Researcher: The target is a DUF3791 domain-containing protein from Lachnoanaerobaculum: MEREIIYDISVLEYVLFCIEGLAKKLGKDGREVYQILTEDSDILNSYIVPSYDVLHTQGKDYIIEDILDVMKKRGLTV

The starting antibody Fv is: VH: EVQLVESGAEVKKPGASVKVSCKASGYTSDTYLMHWVRQAPGQRLEWMGWIIPLLGKTKYSQKFQDRVTITRDTSASTAYMELSSLRSEDTAIYYCARGELRLDFQSGRYRAGPLEYWGQGTLVTVSS VL: QSALTQPASVSGSPGQSITISCTGTSSDVGNFGGVSWFQQHPGKAPKLMLYDVSKRASGVSSRFSGSKSGNTASLTISGLQAEDEADYYCSSSLRGYRVVFGGGTKLTVL

The two are predicted to dock like this:
Amino acid sequence: MEREIIYDISVLEYVLFCIEGLAKKLGKDGREVYQILTEDSDILNSYIVPSYDVLHTQGKDYIIEDILDVMKKRGLTV
Amino acid sequence: EVQLVESGAEVKKPGASVKVSCKASGYTSDTYLMHWVRQAPGQRLEWMGWIIPLLGKTKYSQKFQDRVTITRDTSASTAYMELSSLRSEDTAIYYCARGELRLDFQSGRYRAGPLEYWGQGTLVTVSS
Amino acid sequence: QSALTQPASVSGSPGQSITISCTGTSSDVGNFGGVSWFQQHPGKAPKLMLYDVSKRASGVSSRFSGSKSGNTASLTISGLQAEDEADYYCSSSLRGYRVVFGGGTKLTVL
Repeated sequence: MEREIIYDISVLEYVLFCIEGLAKKLGKDGREVYQILTEDSDILNSYIVPSYDVLHTQGKDYIIEDILDVMKKRGLTV
Repeated sequence: EVQLVESGAEVKKPGASVKVSCKASGYTSDTYLMHWVRQAPGQRLEWMGWIIPLLGKTKYSQKFQDRVTITRDTSASTAYMELSSLRSEDTAIYYCARGELRLDFQSGRYRAGPLEYWGQGTLVTVSS
Repeated sequence: QSALTQPASVSGSPGQSITISCTGTSSDVGNFGGVSWFQQHPGKAPKLMLYDVSKRASGVSSRFSGSKSGNTASLTISGLQAEDEADYYCSSSLRGYRVVFGGGTKLTVL
């Protein structure tokens, strides 16, 4: 794993946006969401960051629901 | 409210390292920057770098990047600043300061809020 | 030069107004990034007074106001009081959430 997968400010802001949106939707705090995305799964590095180029221009609801769908497909209980 | 409490004063010899801690409490958001700023006696404030404790991501000023390391504990409630290869010129008060990261709905970008909350400062004295 | 330029000192009498300047470049003060002002009394941590050029921090008197023109930001303190005697620092936001400070201005109230 690279030391700095999140090395562009735009990608960093997108990651923060996703975490905050998921936290609100799931009724969890940001640390809980970060743990789900990085320790209970690898969704942050395997999906959220790589999908930046395709998804970052979409609306908040679309992006958050898309990530929730990925979480369901990967068997996470949230 | 947000409170930042730093570790106690340190006395070091040239060539040593120092690690200052900053414990945050009372905060309302996980999305913030913790900055480190120093002030030598009678001198101006110098920005050293920041960490986003939620992500562990850091950025350093060019002046300090070869000697400073900013970290946090796994709970993200405590940030640390370590300065290595100390010299007498590093004698200063070291502050942690918190700025919120807020989504600006008008631009759709995150904006770094001001350095609104400050620790009490940690005096580091480097004497030969 | 990464440091913002401030006058070393300014002075005024109680009840008067004073202005402290903060001059940078188009890459800092002159960009759309925020300019902040801090008050520092001896032995104390800096206190945020203004942010985003002209917005007052919580609990800060309306005697403190801020503006910007080109690459120069200004802090104005009206109705000067003895407790306003302190060091004042400006700062500017930079790309990557980096921060640059001015050299500081000592305000004396006579």

Modeller: Every structure and outcome here is a prediction, with no experiment behind it.

Researcher: Numbering sequentially along the binder's heavy (HC) and light (LC) chains, the first mutant has L to F at HC position 54. The leucine touches target I19 and R31. What does this do to the strength of the complex?

Modeller: It is predicted to weaken it. No reliable pose emerges, but the ring may be too bulky here.

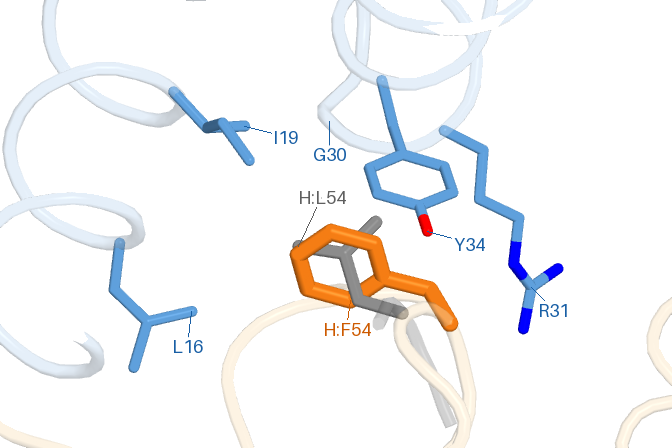
L to F at HC position 54 near target I19 and R31, with the old side chain gray, the new orange and the target blue. Each close-up shows one of several predicted models, with close polar atoms joined by dashes; the text counts only contacts that most of the models share.

Researcher: HC S29 has no consistent target contact. Would S to V at position 29 be a gain or a loss for binding?

Modeller: A predicted loss. The pose is uncertain, and the contacts don't explain why.

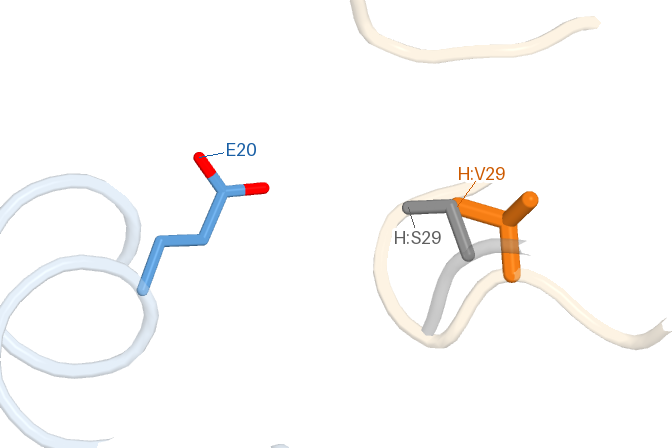
S to V at HC position 29, with target E20.

Researcher: HC D30 hydrogen-bonds to the backbone of target G30 and R31, close to the like-charged target D29. What happens to binding with D to R at position 30?

Modeller: It probably deteriorates, and the placement becomes unclear. Those backbone bonds may matter more than relieving the repulsion.

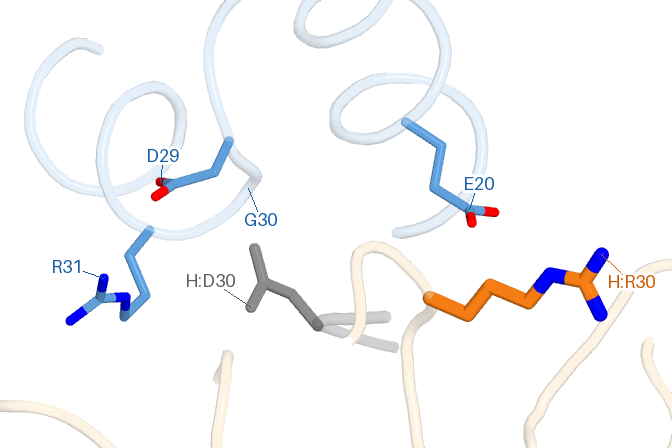
D to R at HC position 30, overlaid on the earlier pose beside target D29, G30 and R31.

Researcher: HC I52 rests against target L12. What does I to W at position 52 do to the complex?

Modeller: It weakens it greatly in the prediction, leaving no dependable pose. Tryptophan likely overfills the space.

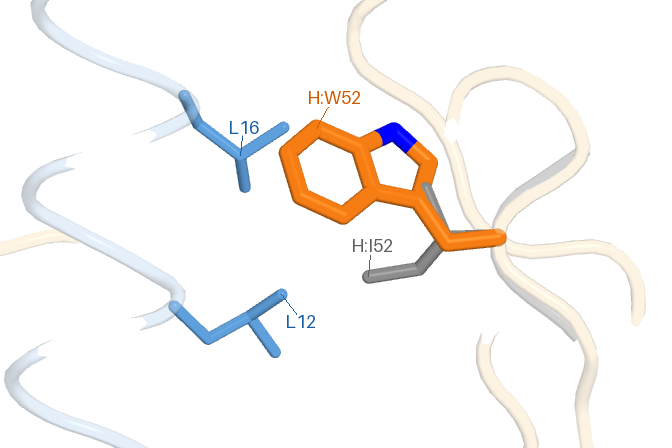
I to W at HC position 52, overlaid on the earlier pose beside target L12 and L16.

Researcher: HC T31 touches and hydrogen-bonds to target E20. Would T to R at position 31 be a gain or a loss?

Modeller: A large predicted loss, with no settled pose. Despite its complementary charge, arginine may be too long to pair with that glutamate.

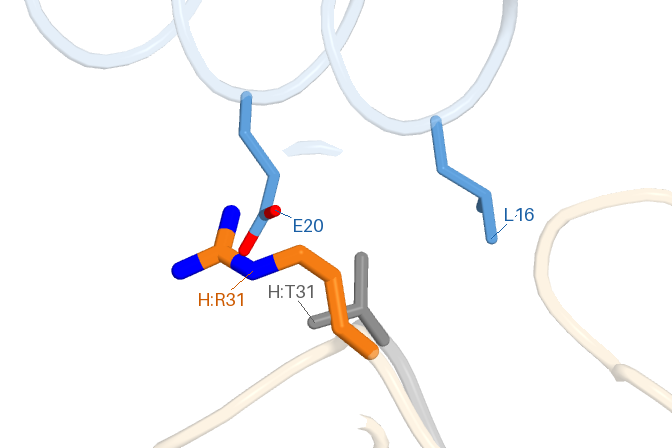
T to R at HC position 31, overlaid on the earlier pose beside target L16 and E20.

Researcher: LC G96 only grazes target I9. What happens to binding with G to P at position 96?

Modeller: It probably improves, and this becomes the working design. Proline sits against target I9, plausibly adding nonpolar contact while stiffening the loop.

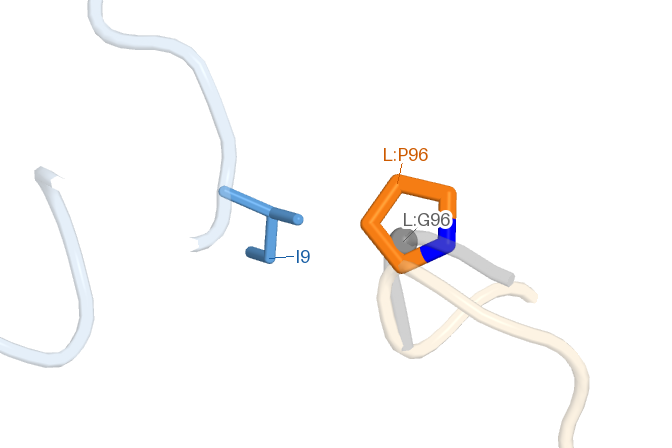
G to P at LC position 96, with target I9.

Researcher: HC Y110 lies across target E13, L16, F17 and E20, hydrogen-bonding to E20. What does Y to K at position 110 do to the complex?

Modeller: It is expected to weaken it sharply. The pose is unresolved, but lysine presumably cannot replace a broad ring against this helix, even with glutamates nearby.

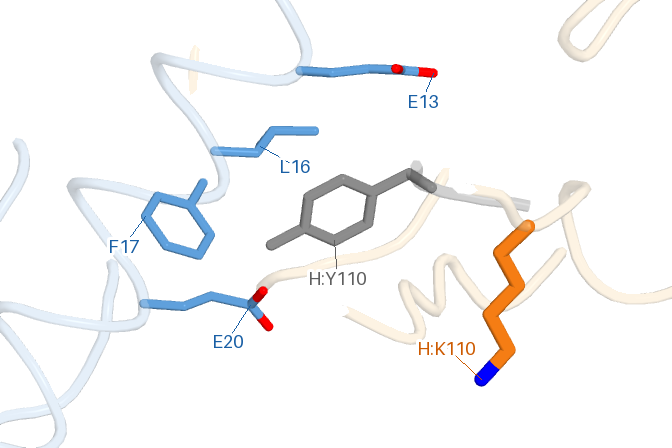
Y to K at HC position 110, overlaid on the earlier pose beside target E13, L16, F17 and E20.

Researcher: In the working design, HC L54 touches target I19 and G30. Would L to F at position 54 be a gain or a loss on this background?

Modeller: A large predicted loss, again without a trustworthy pose. Both results suggest that the site accommodates leucine better than a rigid ring.

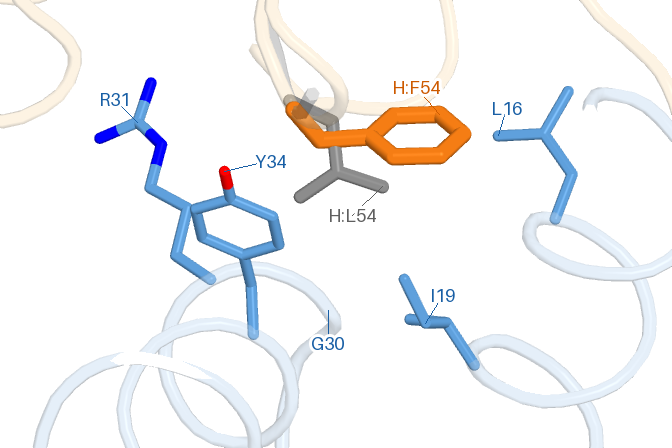
L to F at HC position 54, overlaid on the earlier pose beside target I19 and G30.

Researcher: HC I52 now contacts target L12 and L16. What happens to binding with I to L at position 52?

Modeller: It probably stays level, so isoleucine remains. Leucine keeps those contacts, and HC D30 picks up packing against target R31. A similarly sized aliphatic residue seems to fit where tryptophan does not.

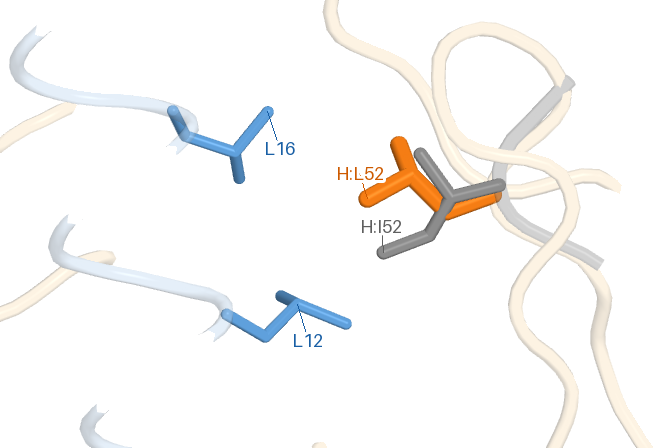
I to L at HC position 52, with target L12 and L16.

Researcher: HC L55 nestles among target L12, V15, L16 and Y34. What does L to G at position 55 do to the complex?

Modeller: The modelled complex is much weaker and its arrangement uncertain. Glycine likely leaves that hydrophobic patch uncovered and loosens the loop.

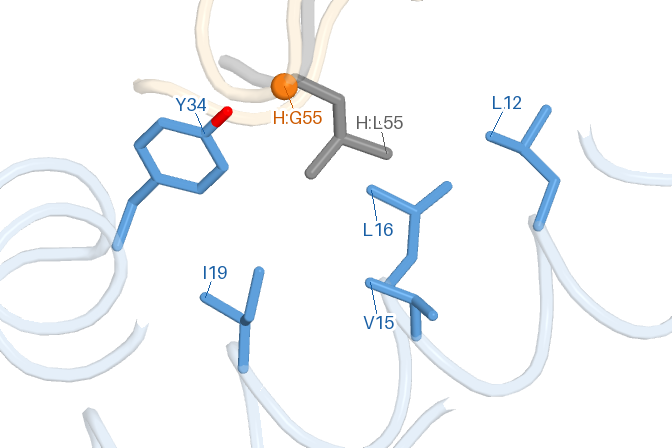
L to G at HC position 55, overlaid on the earlier pose beside target L12, V15, L16 and Y34.

Researcher: LC R95 and Y97 both touch target I9, and engage target E13 by a salt bridge and a hydrogen bond respectively. Would R to L at position 95 plus Y to N at position 97 be a gain or a loss?

Modeller: A large predicted loss, with no clear pose. Disrupting those interactions could explain it, though neither substitution can be blamed alone.

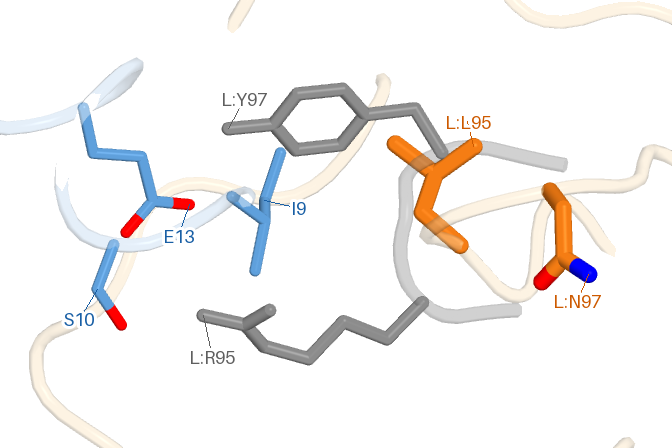
R to L at LC position 95 and Y to N at 97, overlaid on the earlier pose beside target I9 and E13.

Researcher: HC Y27 hydrogen-bonds to target R31. What happens to binding with Y to D at position 27?

Modeller: It probably stays level, and tyrosine is retained. Aspartate makes no lasting contact, suggesting that bond contributes little.

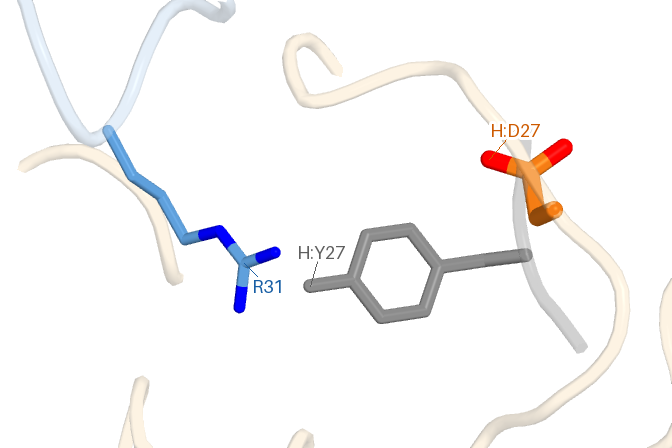
Y to D at HC position 27, with target R31.

Researcher: LC Y97 touches target I9 and E13, hydrogen-bonding to the latter. What does Y to F at position 97 alone do to the complex?

Modeller: It is predicted to weaken it. Phenylalanine keeps target I9 but loses E13, so a hydroxyl held at tyrosine's reach appears to matter.

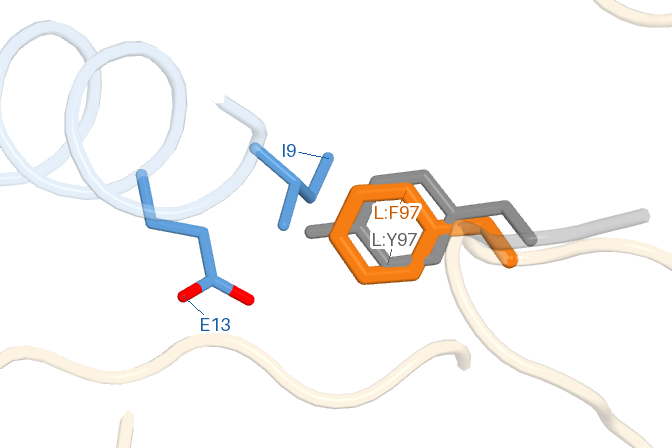
Y to F at LC position 97, with target I9 and E13.

Researcher: Returning to HC L55, against target L12, V15, L16 and Y34, would L to V at position 55 be a gain or a loss?

Modeller: A predicted gain, and it joins the working design. Valine keeps target L16 and Y34 and adds a backbone hydrogen bond to Y34. Elsewhere, HC D30 and S75 gain contacts with target R31, and HC T31 with target L16. Valine may let the binder settle closer while preserving the nonpolar cover glycine lacks.

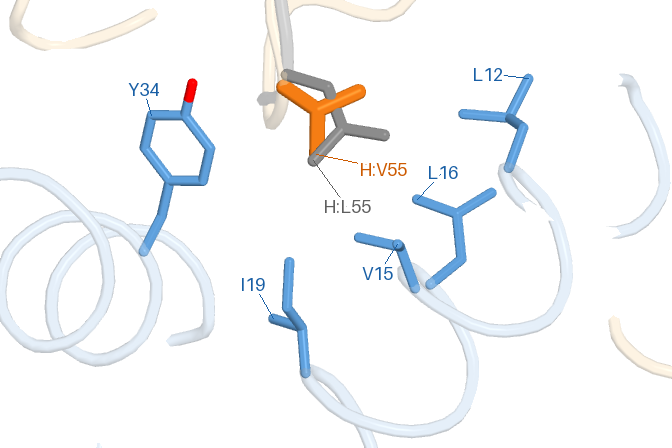
L to V at HC position 55, with target L12, V15, L16 and Y34.

Researcher: HC K57 forms a salt bridge with target E4, touches target L12 and hydrogen-bonds to the backbone of target I6. What happens to binding with K to S at position 57?

Modeller: It probably improves, so serine is carried forward. The target I6 and L12 contacts persist, while the salt bridge goes, as does packing of HC D30 and A76 against target R31. The contacts don't explain the gain, though a short side chain may cost less to immobilize.

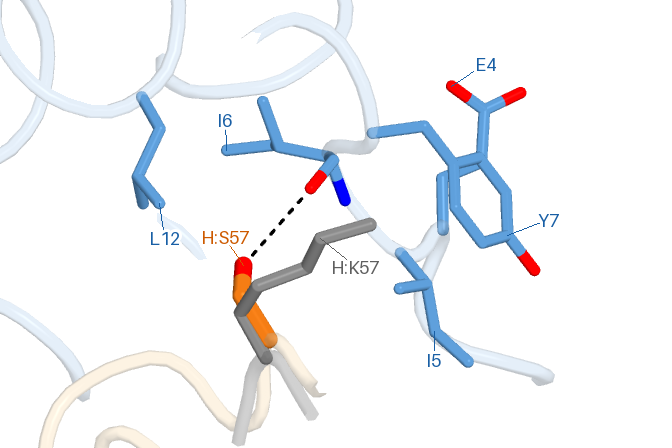
K to S at HC position 57, with target E4, I6 and L12.

Researcher: HC T31 touches target L16 and hydrogen-bonds to target E20, while HC L103 meets target F17. What do T to Y at position 31 and L to W at position 103 together do to the complex?

Modeller: They are predicted to strengthen it, and both are kept. HC Y31 lies against target E20 without the hydrogen bond, and HC W103 against target F17. HC Y110 loses its packing with target E20 and a backbone hydrogen bond with target E13. Broader aromatic surfaces may outweigh those losses, but the credit cannot be divided.

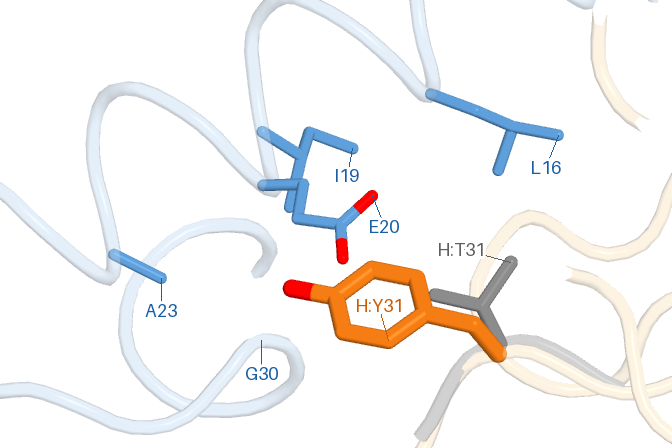
T to Y at HC position 31, with target L16, I19, E20 and A23.

Researcher: Which design is best overall?

Modeller: The one combining HC Y31, V55, S57 and W103 with LC P96. It has a confidently modelled interface and is predicted to bind far better than the start: VH: EVQLVESGAEVKKPGASVKVSCKASGYTSDYYLMHWVRQAPGQRLEWMGWIIPLVGSTKYSQKFQDRVTITRDTSASTAYMELSSLRSEDTAIYYCARGELRWDFQSGRYRAGPLEYWGQGTLVTVSS VL: QSALTQPASVSGSPGQSITISCTGTSSDVGNFGGVSWFQQHPGKAPKLMLYDVSKRASGVSSRFSGSKSGNTASLTISGLQAEDEADYYCSSSLRPYRVVFGGGTKLTVL

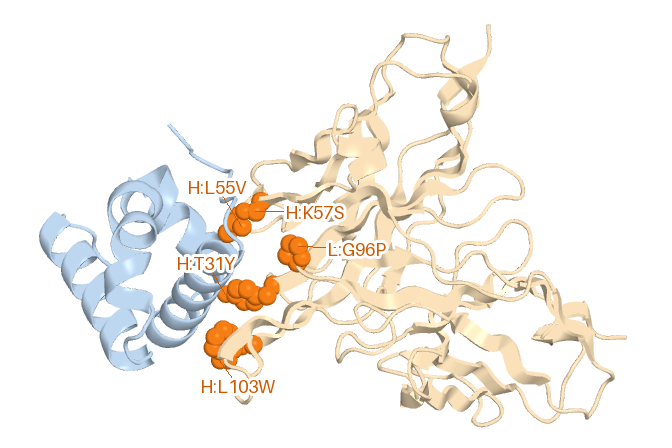
The whole final complex, with the target pale blue, the binder pale orange and the substituted side chains as orange spheres.

Researcher: What does this target want from a binder?

Modeller: The predictions favor modest aliphatic side chains at HC 52, 54 and 55, covering target L12, L16, I19 and Y34. Around target F17 and E20 they favor aromatics: HC Y110, with HC Y31 and W103 as a pair. Target I9 and E13 suit proline at LC 96 and tyrosine at LC 97, while HC R109 supplies a salt bridge to E13. Near the target's backbone, they prefer aspartate at HC 30 and serine at HC 57.

They argue against large rings at HC 52 or 54, glycine at HC 55, valine at HC 29 and removing the hydroxyl at LC 97. They also disfavor long, positive side chains at HC 30, 31 and 110, however inviting the target's nearby acidic residues look.